How does a protein grip a surface that is both greasy and positively charged? On the bacterial large ribosomal subunit protein uL22, the site in question lay where strands meet a helix, with hydrophobic side chains set among lysines and arginines. A binder had to cover the former, accommodate the latter and satisfy any backbone groups it buried.

The target sequence was: MEVRAKLRFVRMGPRKARLVADLIRGKGSEEAVNILRFTQKAAAKIISKLLKSAIANATQKKSIDIDRLYVKQITVDQGPMMKRFMPRALGRATTIRKKTSHIQIVLDEK

The starting binder was a nanobody: QVQLQESGGGLVQTGGSLRLSCKASGRTSLIYATAWSRQAPGKQREFVASISWIDDDTYYSGSVKGRFTVSRDNAKETVYLQMNDLKPEDSAVYYCAAETIIVDPTPDDDPLYWGRGTQVTVSS

Co-folded model of the target and the binder:
Amino acid sequence: MEVRAKLRFVRMGPRKARLVADLIRGKGSEEAVNILRFTQKAAAKIISKLLKSAIANATQKKSIDIDRLYVKQITVDQGPMMKRFMPRALGRATTIRKKTSHIQIVLDEK
Amino acid sequence: QVQLQESGGGLVQTGGSLRLSCKASGRTSLIYATAWSRQAPGKQREFVASISWIDDDTYYSGSVKGRFTVSRDNAKETVYLQMNDLKPEDSAVYYCAAETIIVDPTPDDDPLYWGRGTQVTVSS
Repeated sequence: MEVRAKLRFVRMGPRKARLVADLIRGKGSEEAVNILRFTQKAAAKIISKLLKSAIANATQKKSIDIDRLYVKQITVDQGPMMKRFMPRALGRATTIRKKTSHIQIVLDEK
Repeated sequence: QVQLQESGGGLVQTGGSLRLSCKASGRTSLIYATAWSRQAPGKQREFVASISWIDDDTYYSGSVKGRFTVSRDNAKETVYLQMNDLKPEDSAVYYCAAETIIVDPTPDDDPLYWGRGTQVTVSS
């Protein structure tokens, strides 16, 4: 039985998020939590919250044993680009584009 | 699954201050970000400020940066908008919105929940 969780509009570029997502793809749920706990990247905090939400849904609502769960899939899609304006010391206004991501995790029983 | 209630709006003089509150209830463990938006009559709703529930990172629109501060009290599940040096152009209905994790999503799920809004009026 699959359990899914999704985050949208994460203020992080998809490349940075994918680097962390790749660390947990295919791992057991408990191993994945530990990998993220010791990963010193901003994406790890975001992906950890997503993973824990999926685990909680699986264990509490579907009564699946955590030992049976693994990360079947984790995908990072590009979201819309956020614009940011910063005045410069020389009186110029600068547009800064910030990428966003959509992240989905799929847990399954092994 | 999440309800939001804004409070703290009112009438204030130019140069004055107000603090808005956004109280979250329901499945608040799914919230990962809260944003403030505002809408003046006849205008499009515009972004004001946001805060992450994960690391308290903040972001401000250029029109309010340096004057407004967004903060969060995790124990009360409440996000605040401190508005200083208010100007007549800040007059609007202020809305909070929560972005949530969606568990077992369907195509029709919308992760964005809105409050009812609170009126801020800045007089000359």

Residues are numbered sequentially along each chain, without an antibody numbering scheme. Nobody measured binding here, and all structures and outcomes came from a model that predicts structure.

At the outset, the binder's CDR3 ran along a target strand, with Ile102 and Asp104 pairing backbone to backbone with the target's Lys6 and Arg4. The binder's Ile101 lay between strand and helix, and its Tyr32 rested on the target's Leu7 and Lys49.

The first design, S52F/E99R, seemed to leave predicted affinity higher. In CDR2, Ser52 had made no lasting contact, whereas phenylalanine lay against the target's Arg11. In CDR3, Glu99 had only grazed the target's Arg8 and Phe9, whereas arginine packed against its Phe9 and Phe85. The binder's Phe47 also reached the target's Arg84, while its Pro111 left Arg8. Arginine stacks well on aromatic rings, so either new pairing might have helped. Both replacements were carried forward.

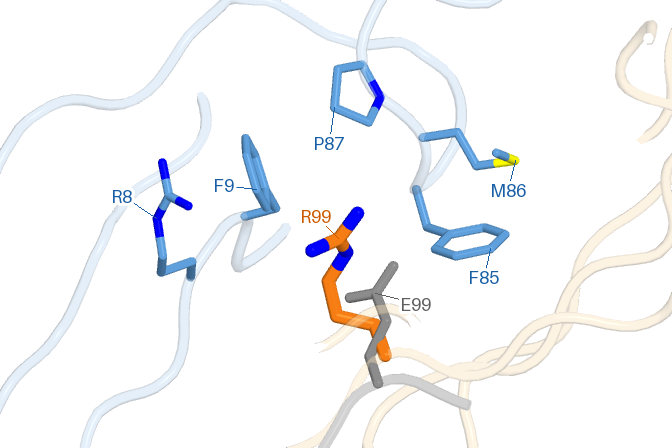
E99R is shown near the target's Arg8, Phe9 and Phe85, with the old side chain gray, the new one orange and target residues blue. Only one of the repeated predictions is pictured each time, with dashes for its possible hydrogen bonds; some don't hold up in repeat predictions, and the text doesn't count them.

As for A97D/T100S, it was predicted to bind far more loosely than the best design so far. Both positions were in CDR3. Ala97 had brushed the target's Phe85, and aspartate found no steady partner; Thr100 had skimmed the target's Lys6 and Leu7, and serine skimmed only Lys6. The binder's Ala33, Ala35 and Arg99 all lost Phe85, perhaps because a carboxylate was unwelcome near that hydrophobic cluster.

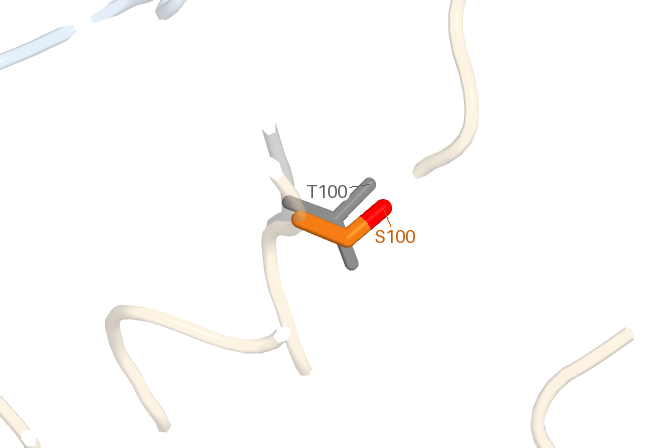
T100S is shown with no target residue close enough to be drawn.

The Y32R/A35V variant, altered in CDR1, looked like a much worse binder in the prediction. In the best design so far, Tyr32 covered the target's Leu7 and Val10 and hydrogen-bonded to the backbone of its Arg11, while Ala35 touched its Phe85. The variant could not be placed reliably, so its contacts were unknown. Arginine may have suited the hydrophobic patch poorly, or valine may have been awkward at position 35.

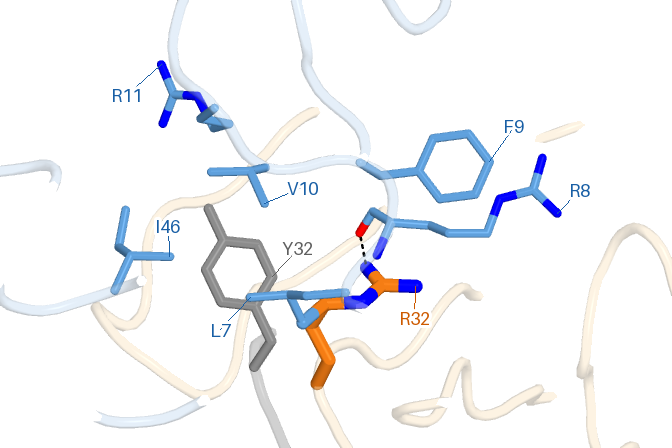
Y32R is shown beside the target's Leu7, Val10 and Arg11.

Judged against the best design so far, L30G/Y32F conferred greatly diminished predicted binding. Leu30, in CDR1, had only brushed the target's Lys49 and Ser53, and no trustworthy pose emerged for the variant. Phenylalanine kept the ring at position 32 but lacked the hydroxyl that could bond to the target's backbone. That was a plausible cost, although glycine might also have loosened the loop.

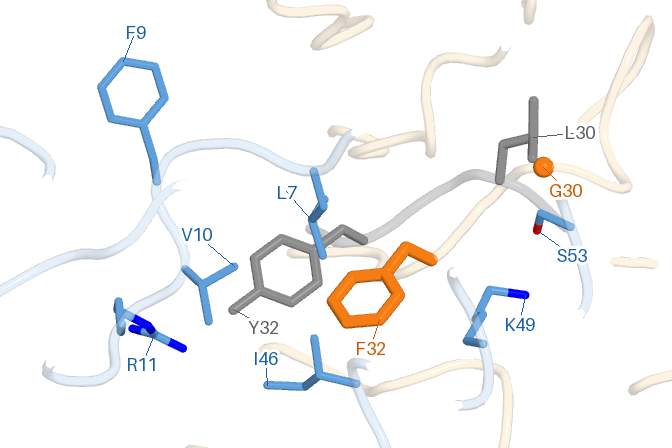
Y32F and L30G are shown with the target's Leu7, Val10, Arg11, Lys49 and Ser53.

For S29E/Y32W, the direction of predicted binding was downward. In CDR1, Glu29 kept the backbone hydrogen bond that serine had made to the target's Lys49, without adding a salt bridge. Trp32 covered the target's Leu7, Phe9 and Val10 but gave up the bond to the Arg11 backbone. A larger ring apparently could not make up for that polar anchor.

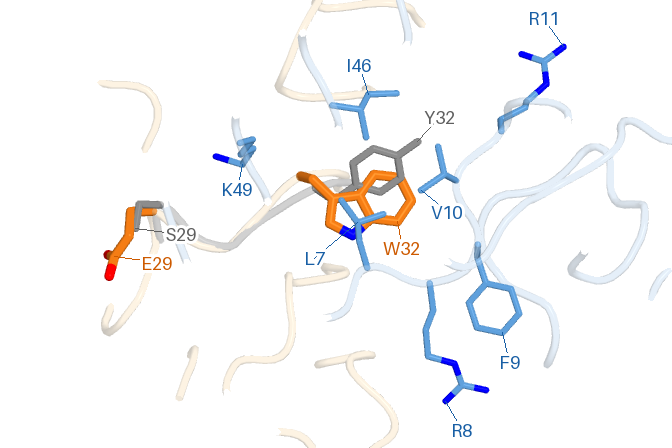
Y32W and S29E are shown with the target's Leu7, Phe9, Val10, Arg11 and Lys49.

On the matter of F52Q/Y59W, both in CDR2, predicted binding was essentially unaffected. Gln52 lay against the target's Arg11 as phenylalanine had. Tyr59 had both packed on and hydrogen-bonded to that arginine; tryptophan lost the bond, kept the packing and reached the target's Met82 and Arg84. Meanwhile, the binder's Ala33 and Ala35 lost the target's Phe85, and its Phe47 lost Arg84. Gains and losses may have cancelled, and the pair was not kept.

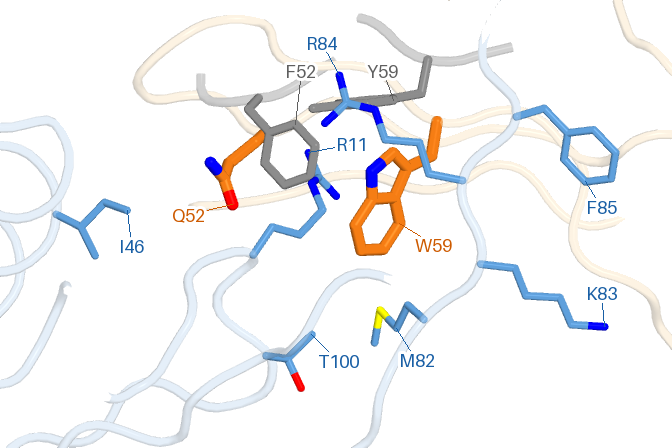
Y59W and F52Q are shown with the target's Arg11, Met82, Arg84 and Phe85.

Y32M/I54W appeared to leave predicted affinity lower. Met32 touched the target's Leu7, Ile46 and Lys49, but lost Val10 and the bond to the Arg11 backbone. In CDR2, Ile54 had rested on the target's Lys45 and Ile46, while tryptophan reached only Ile46. The binder's Leu112 also left the target's Phe85. Hydrophobic bulk alone seemed insufficient here.

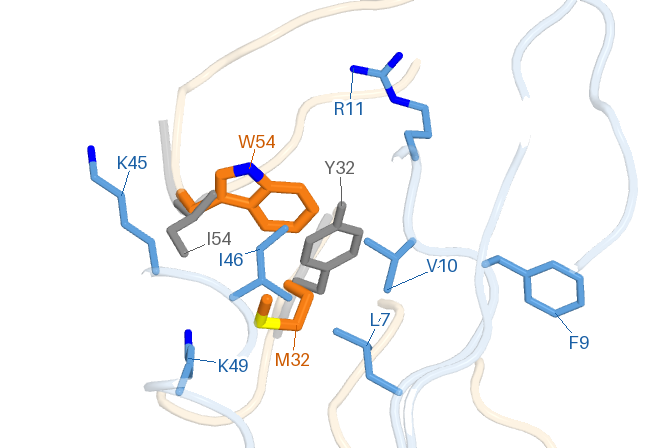
Y32M and I54W are shown with the target's Leu7, Val10, Arg11, Lys45, Ile46 and Lys49.

With F52D/V103T, the binder was predicted to hold the target far more loosely. Phe52 had lain against the target's Arg11, and Val103, in CDR3, against Ser53 and Asn57 on the target's helix. The variant had no dependable pose. An aspartate near arginine sounds attractive, but it may have been too short to replace the packing, and threonine made a snug contact more polar.

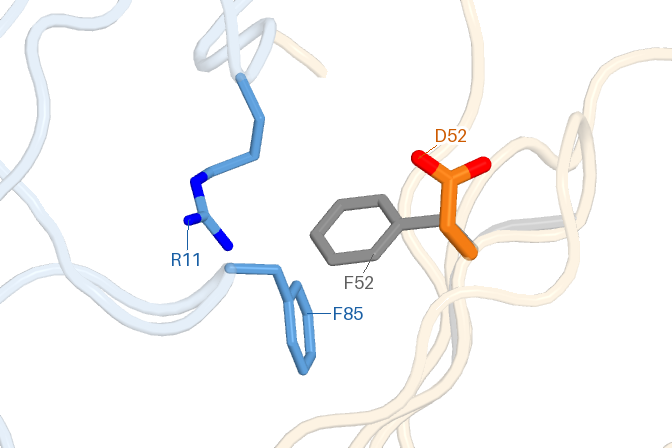
F52D, laid onto the earlier design's pose, is shown with the target's Arg11 and Phe85.

The R99E/I102P variant looked like a far poorer binder in the model, which found no convincing placement for it. Glutamate removed the arginine that had packed on the target's Phe9 and Phe85, though the starting design had docked with glutamate there. Ile102 had paired with the backbone of the target's Lys6. Proline lacks an amide hydrogen and restricts the chain, so it could well have broken that strand pairing.

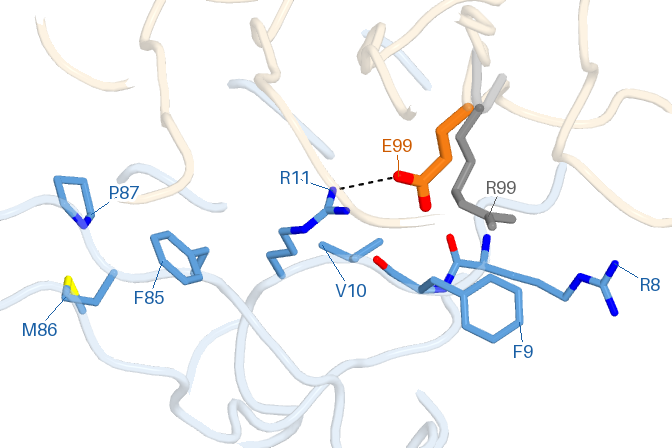
R99E is shown near the target's Arg8, Phe9 and Phe85.

Compared with the best design so far, F52R/I101T brought sharply diminished predicted binding. Again the pose was uncertain. Arginine at position 52 would have faced the target's Arg11 with a like charge. Ile101 had nestled among the target's Leu7, Lys49, Leu50 and Ser53, and the smaller, polar threonine would probably have filled that hollow poorly. Either could have accounted for the loss.

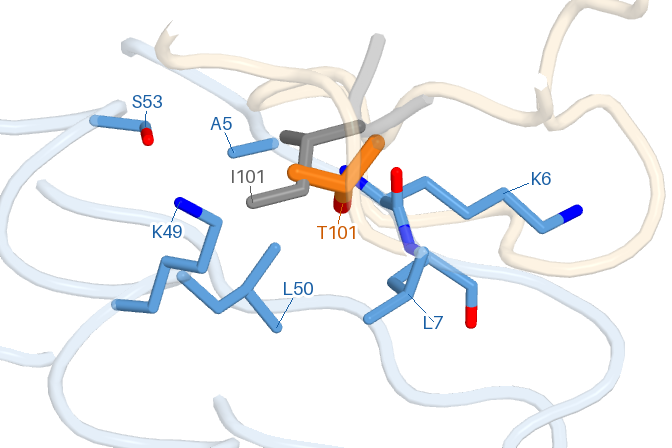
I101T, laid onto the earlier design's pose, is shown with the target's Leu7, Lys49, Leu50 and Ser53.

For Y32Q/D110Y, predicted binding pointed steeply downward, with no reliable complex to inspect. Glutamine can form hydrogen bonds, but offered no ring to cover the target's Leu7 and Val10. Asp110, in CDR3, had only grazed the target's Arg8 and Phe9, though replacing it also removed a negative charge near a basic surface.

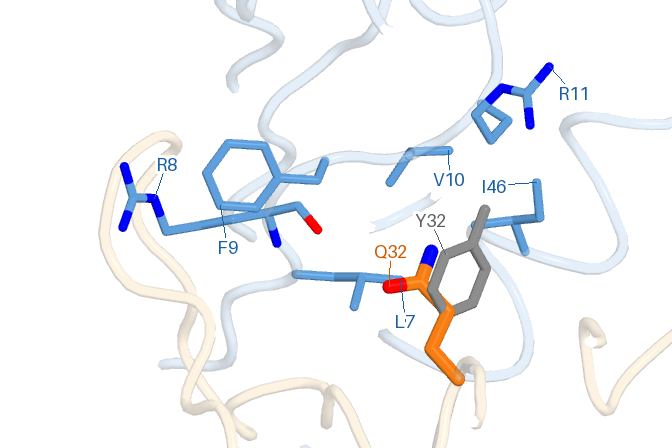
Y32Q, laid onto the earlier design's pose, is shown with the target's Leu7, Val10 and Arg11.

When it came to R27W/A35M, both in CDR1, predicted binding improved. Arg27 had held a positive charge close to the target's Lys61. Tryptophan removed it and lay against the target's Ala56, Asn57 and Lys61, plausibly turning repulsion into packing. Met35 touched the target's Phe85 as alanine had, while the binder's Phe47 and Leu112 lost the target's Arg84 and Phe85, respectively. Neither replacement was tested alone, and both were carried forward.

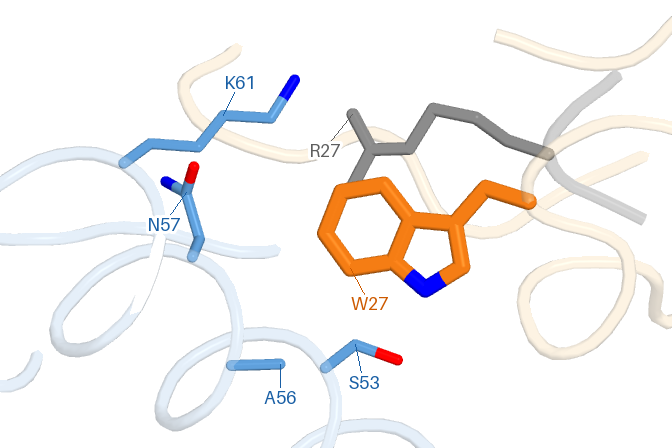
R27W is shown with the target's Ala56, Asn57 and Lys61.

It seemed that A33Y/P111D left predicted affinity higher. Position 33, in CDR1, had no steady target contact just before or after the change, so the contacts revealed no role for the tyrosine. In CDR3, Pro111 had been similarly idle, but aspartate formed a salt bridge with the target's Arg8. That bridge may have outweighed a new close approach between the binder's Arg99 and the same arginine. This became the best design so far.

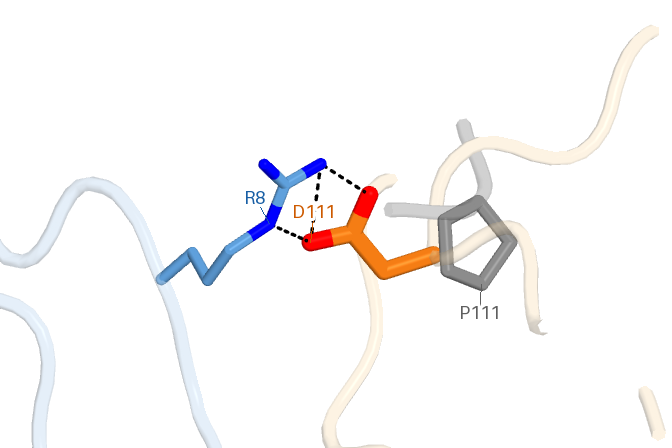
P111D is shown with the target's Arg8.

As for Y32D/D57R, it was expected to bind much more loosely. Asp32 retained only the target's Leu7, losing Val10 and the Arg11 backbone. In CDR2, the binder's Asp57 had formed a salt bridge with the target's Arg11, and arginine found no stable partner. The binder's Tyr59 also stopped packing on Arg11, and its Ser29 lost the bond to the target's Lys49. The grip around Arg11 appeared to have weakened from several sides.

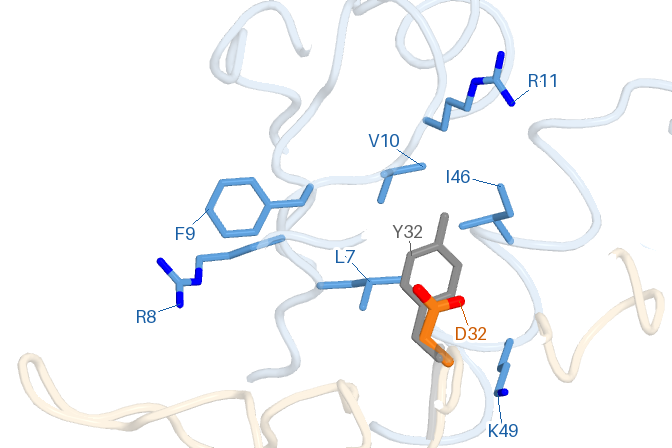
Y32D is shown with the target's Leu7, Val10 and Arg11.

The L30D/R99E variant looked like a much weaker binder in the prediction. Asp30 gained a hydrogen bond to the target's Ser53, which leucine had merely brushed. Glu99 removed the like charge beside the target's Arg8, but only skimmed that residue and Phe9. The binder's Tyr32 lost the target's Val10 and the Arg11 backbone, and its Trp27 left the target's Asn57. Better charge matching on paper apparently did not repay the lost packing.

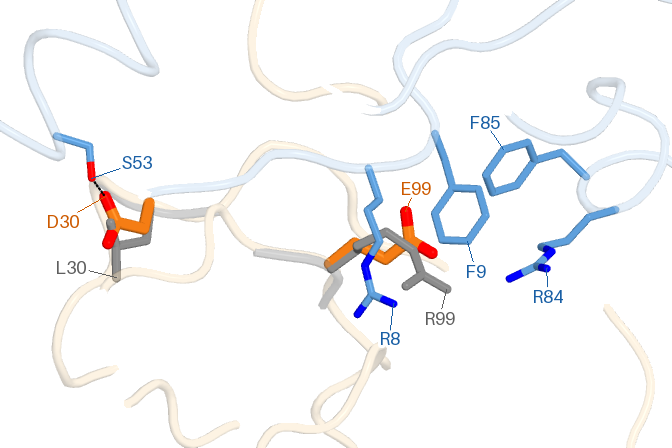
R99E and L30D are shown with the target's Arg8, Phe9 and Ser53.

Set against the best design so far, Y33W/F52H gave greatly reduced predicted binding. Trp33 just reached the target's Met86, where tyrosine had no steady contact, and His52 only grazed the Arg11 that phenylalanine had covered. The binder's Tyr32 left the target's Val10 and bonded to the Arg8 backbone, while its Ile102 gained packing on Lys6. Its Trp27 lost the target's Asn57, and its Ile31 lost a backbone bond to Lys49. Together these changes suggested that CDR1 had shifted.

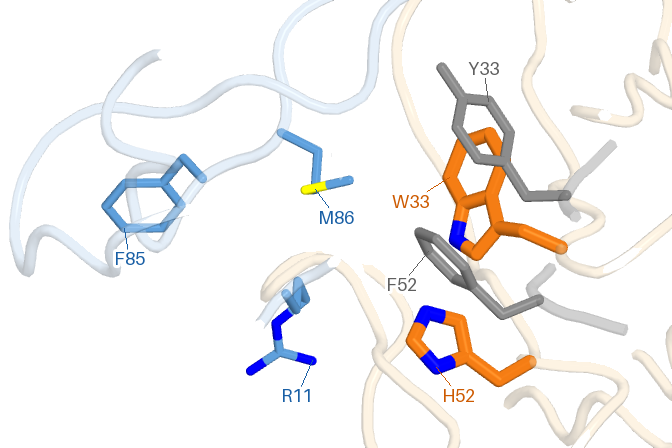
F52H and Y33W are shown with the target's Arg11, Phe85 and Met86.

For L30E/D104E, the predicted direction was strongly downward. Glu30 gained a hydrogen bond to the target's Ser53. Glu104 kept aspartate's bonds to the target's Arg4 backbone and its salt bridge with Lys62, but lost the bond to Asn57. The binder's Trp27 also left that asparagine, and its Ile31 lost the target's Lys49. The longer acid may have fitted poorly, or losing Leu30 may have unsettled CDR1.

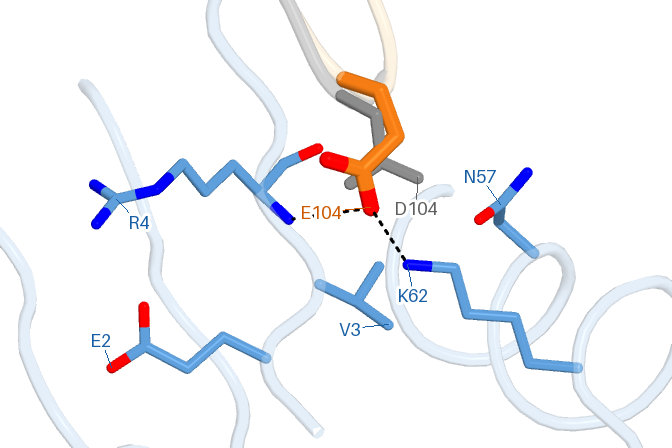
D104E is shown with the target's Arg4, Asn57 and Lys62.

In the case of Y59R/I101T, predicted binding suffered badly, and no credible pose was found. Tyr59 had packed and hydrogen-bonded against the target's Arg11, which an arginine would tend to repel. Threonine again reduced the hydrophobic bulk facing the target's Leu7 and Leu50. Both designs containing it had fared poorly, but each also put a positive charge near Arg11, so the causes remained entangled.

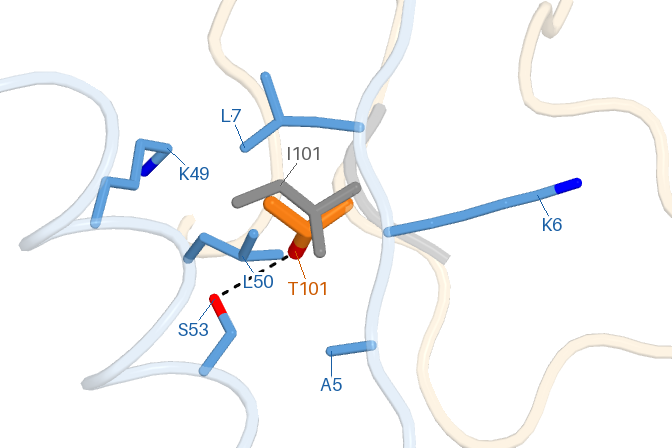
I101T is shown with the target's Leu7, Lys49, Leu50 and Ser53.

The best design overall carried R27W/A33Y/A35M/S52F/E99R/P111D. It was predicted to bind far better than the start, with a confidently modelled interface.

Its sequence was: QVQLQESGGGLVQTGGSLRLSCKASGWTSLIYYTMWSRQAPGKQREFVASIFWIDDDTYYSGSVKGRFTVSRDNAKETVYLQMNDLKPEDSAVYYCAARTIIVDPTPDDDDLYWGRGTQVTVSS

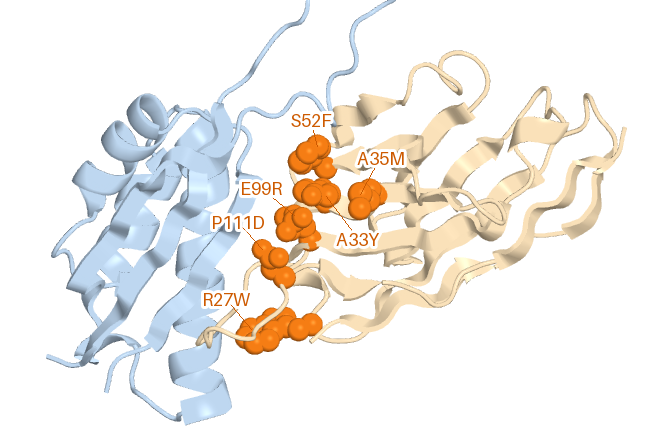
The final complex is shown with the target pale blue, the binder pale orange and the side chains that differ from the start as orange spheres.

What, then, did this target want? Since replacements came in pairs, single preferences remained inferences. The predictions favored a CDR3 paired with the target's strand through Ile102 and Asp104, with that short acid also reaching the target's Asn57 and Lys62. They favored hydrophobic Ile101 between strand and helix, Val103 against the helix, and Ile54 on the target's Lys45 and Ile46. At binder position 32 they favored tyrosine, combining a ring over the target's Leu7 and Val10 with a bond to its backbone; every design that replaced it fared worse.

Around the target's basic residues, the predictions favored packing as well as opposite charge. Its Arg11 was held by the binder's Phe52, Tyr59, Asp55 and Asp57, although glutamine at 52 was tolerated alongside tryptophan at 59. Its Lys61 was met by Trp27, and its Arg8 by Asp111. The binder's Arg99 was a useful positive charge to keep, probably for its packing on the target's Phe9. The predictions disfavored designs with positive charges facing Arg11, proline in the paired strand, polar substitutes at hydrophobic contacts, or glycine or an acid in place of Leu30.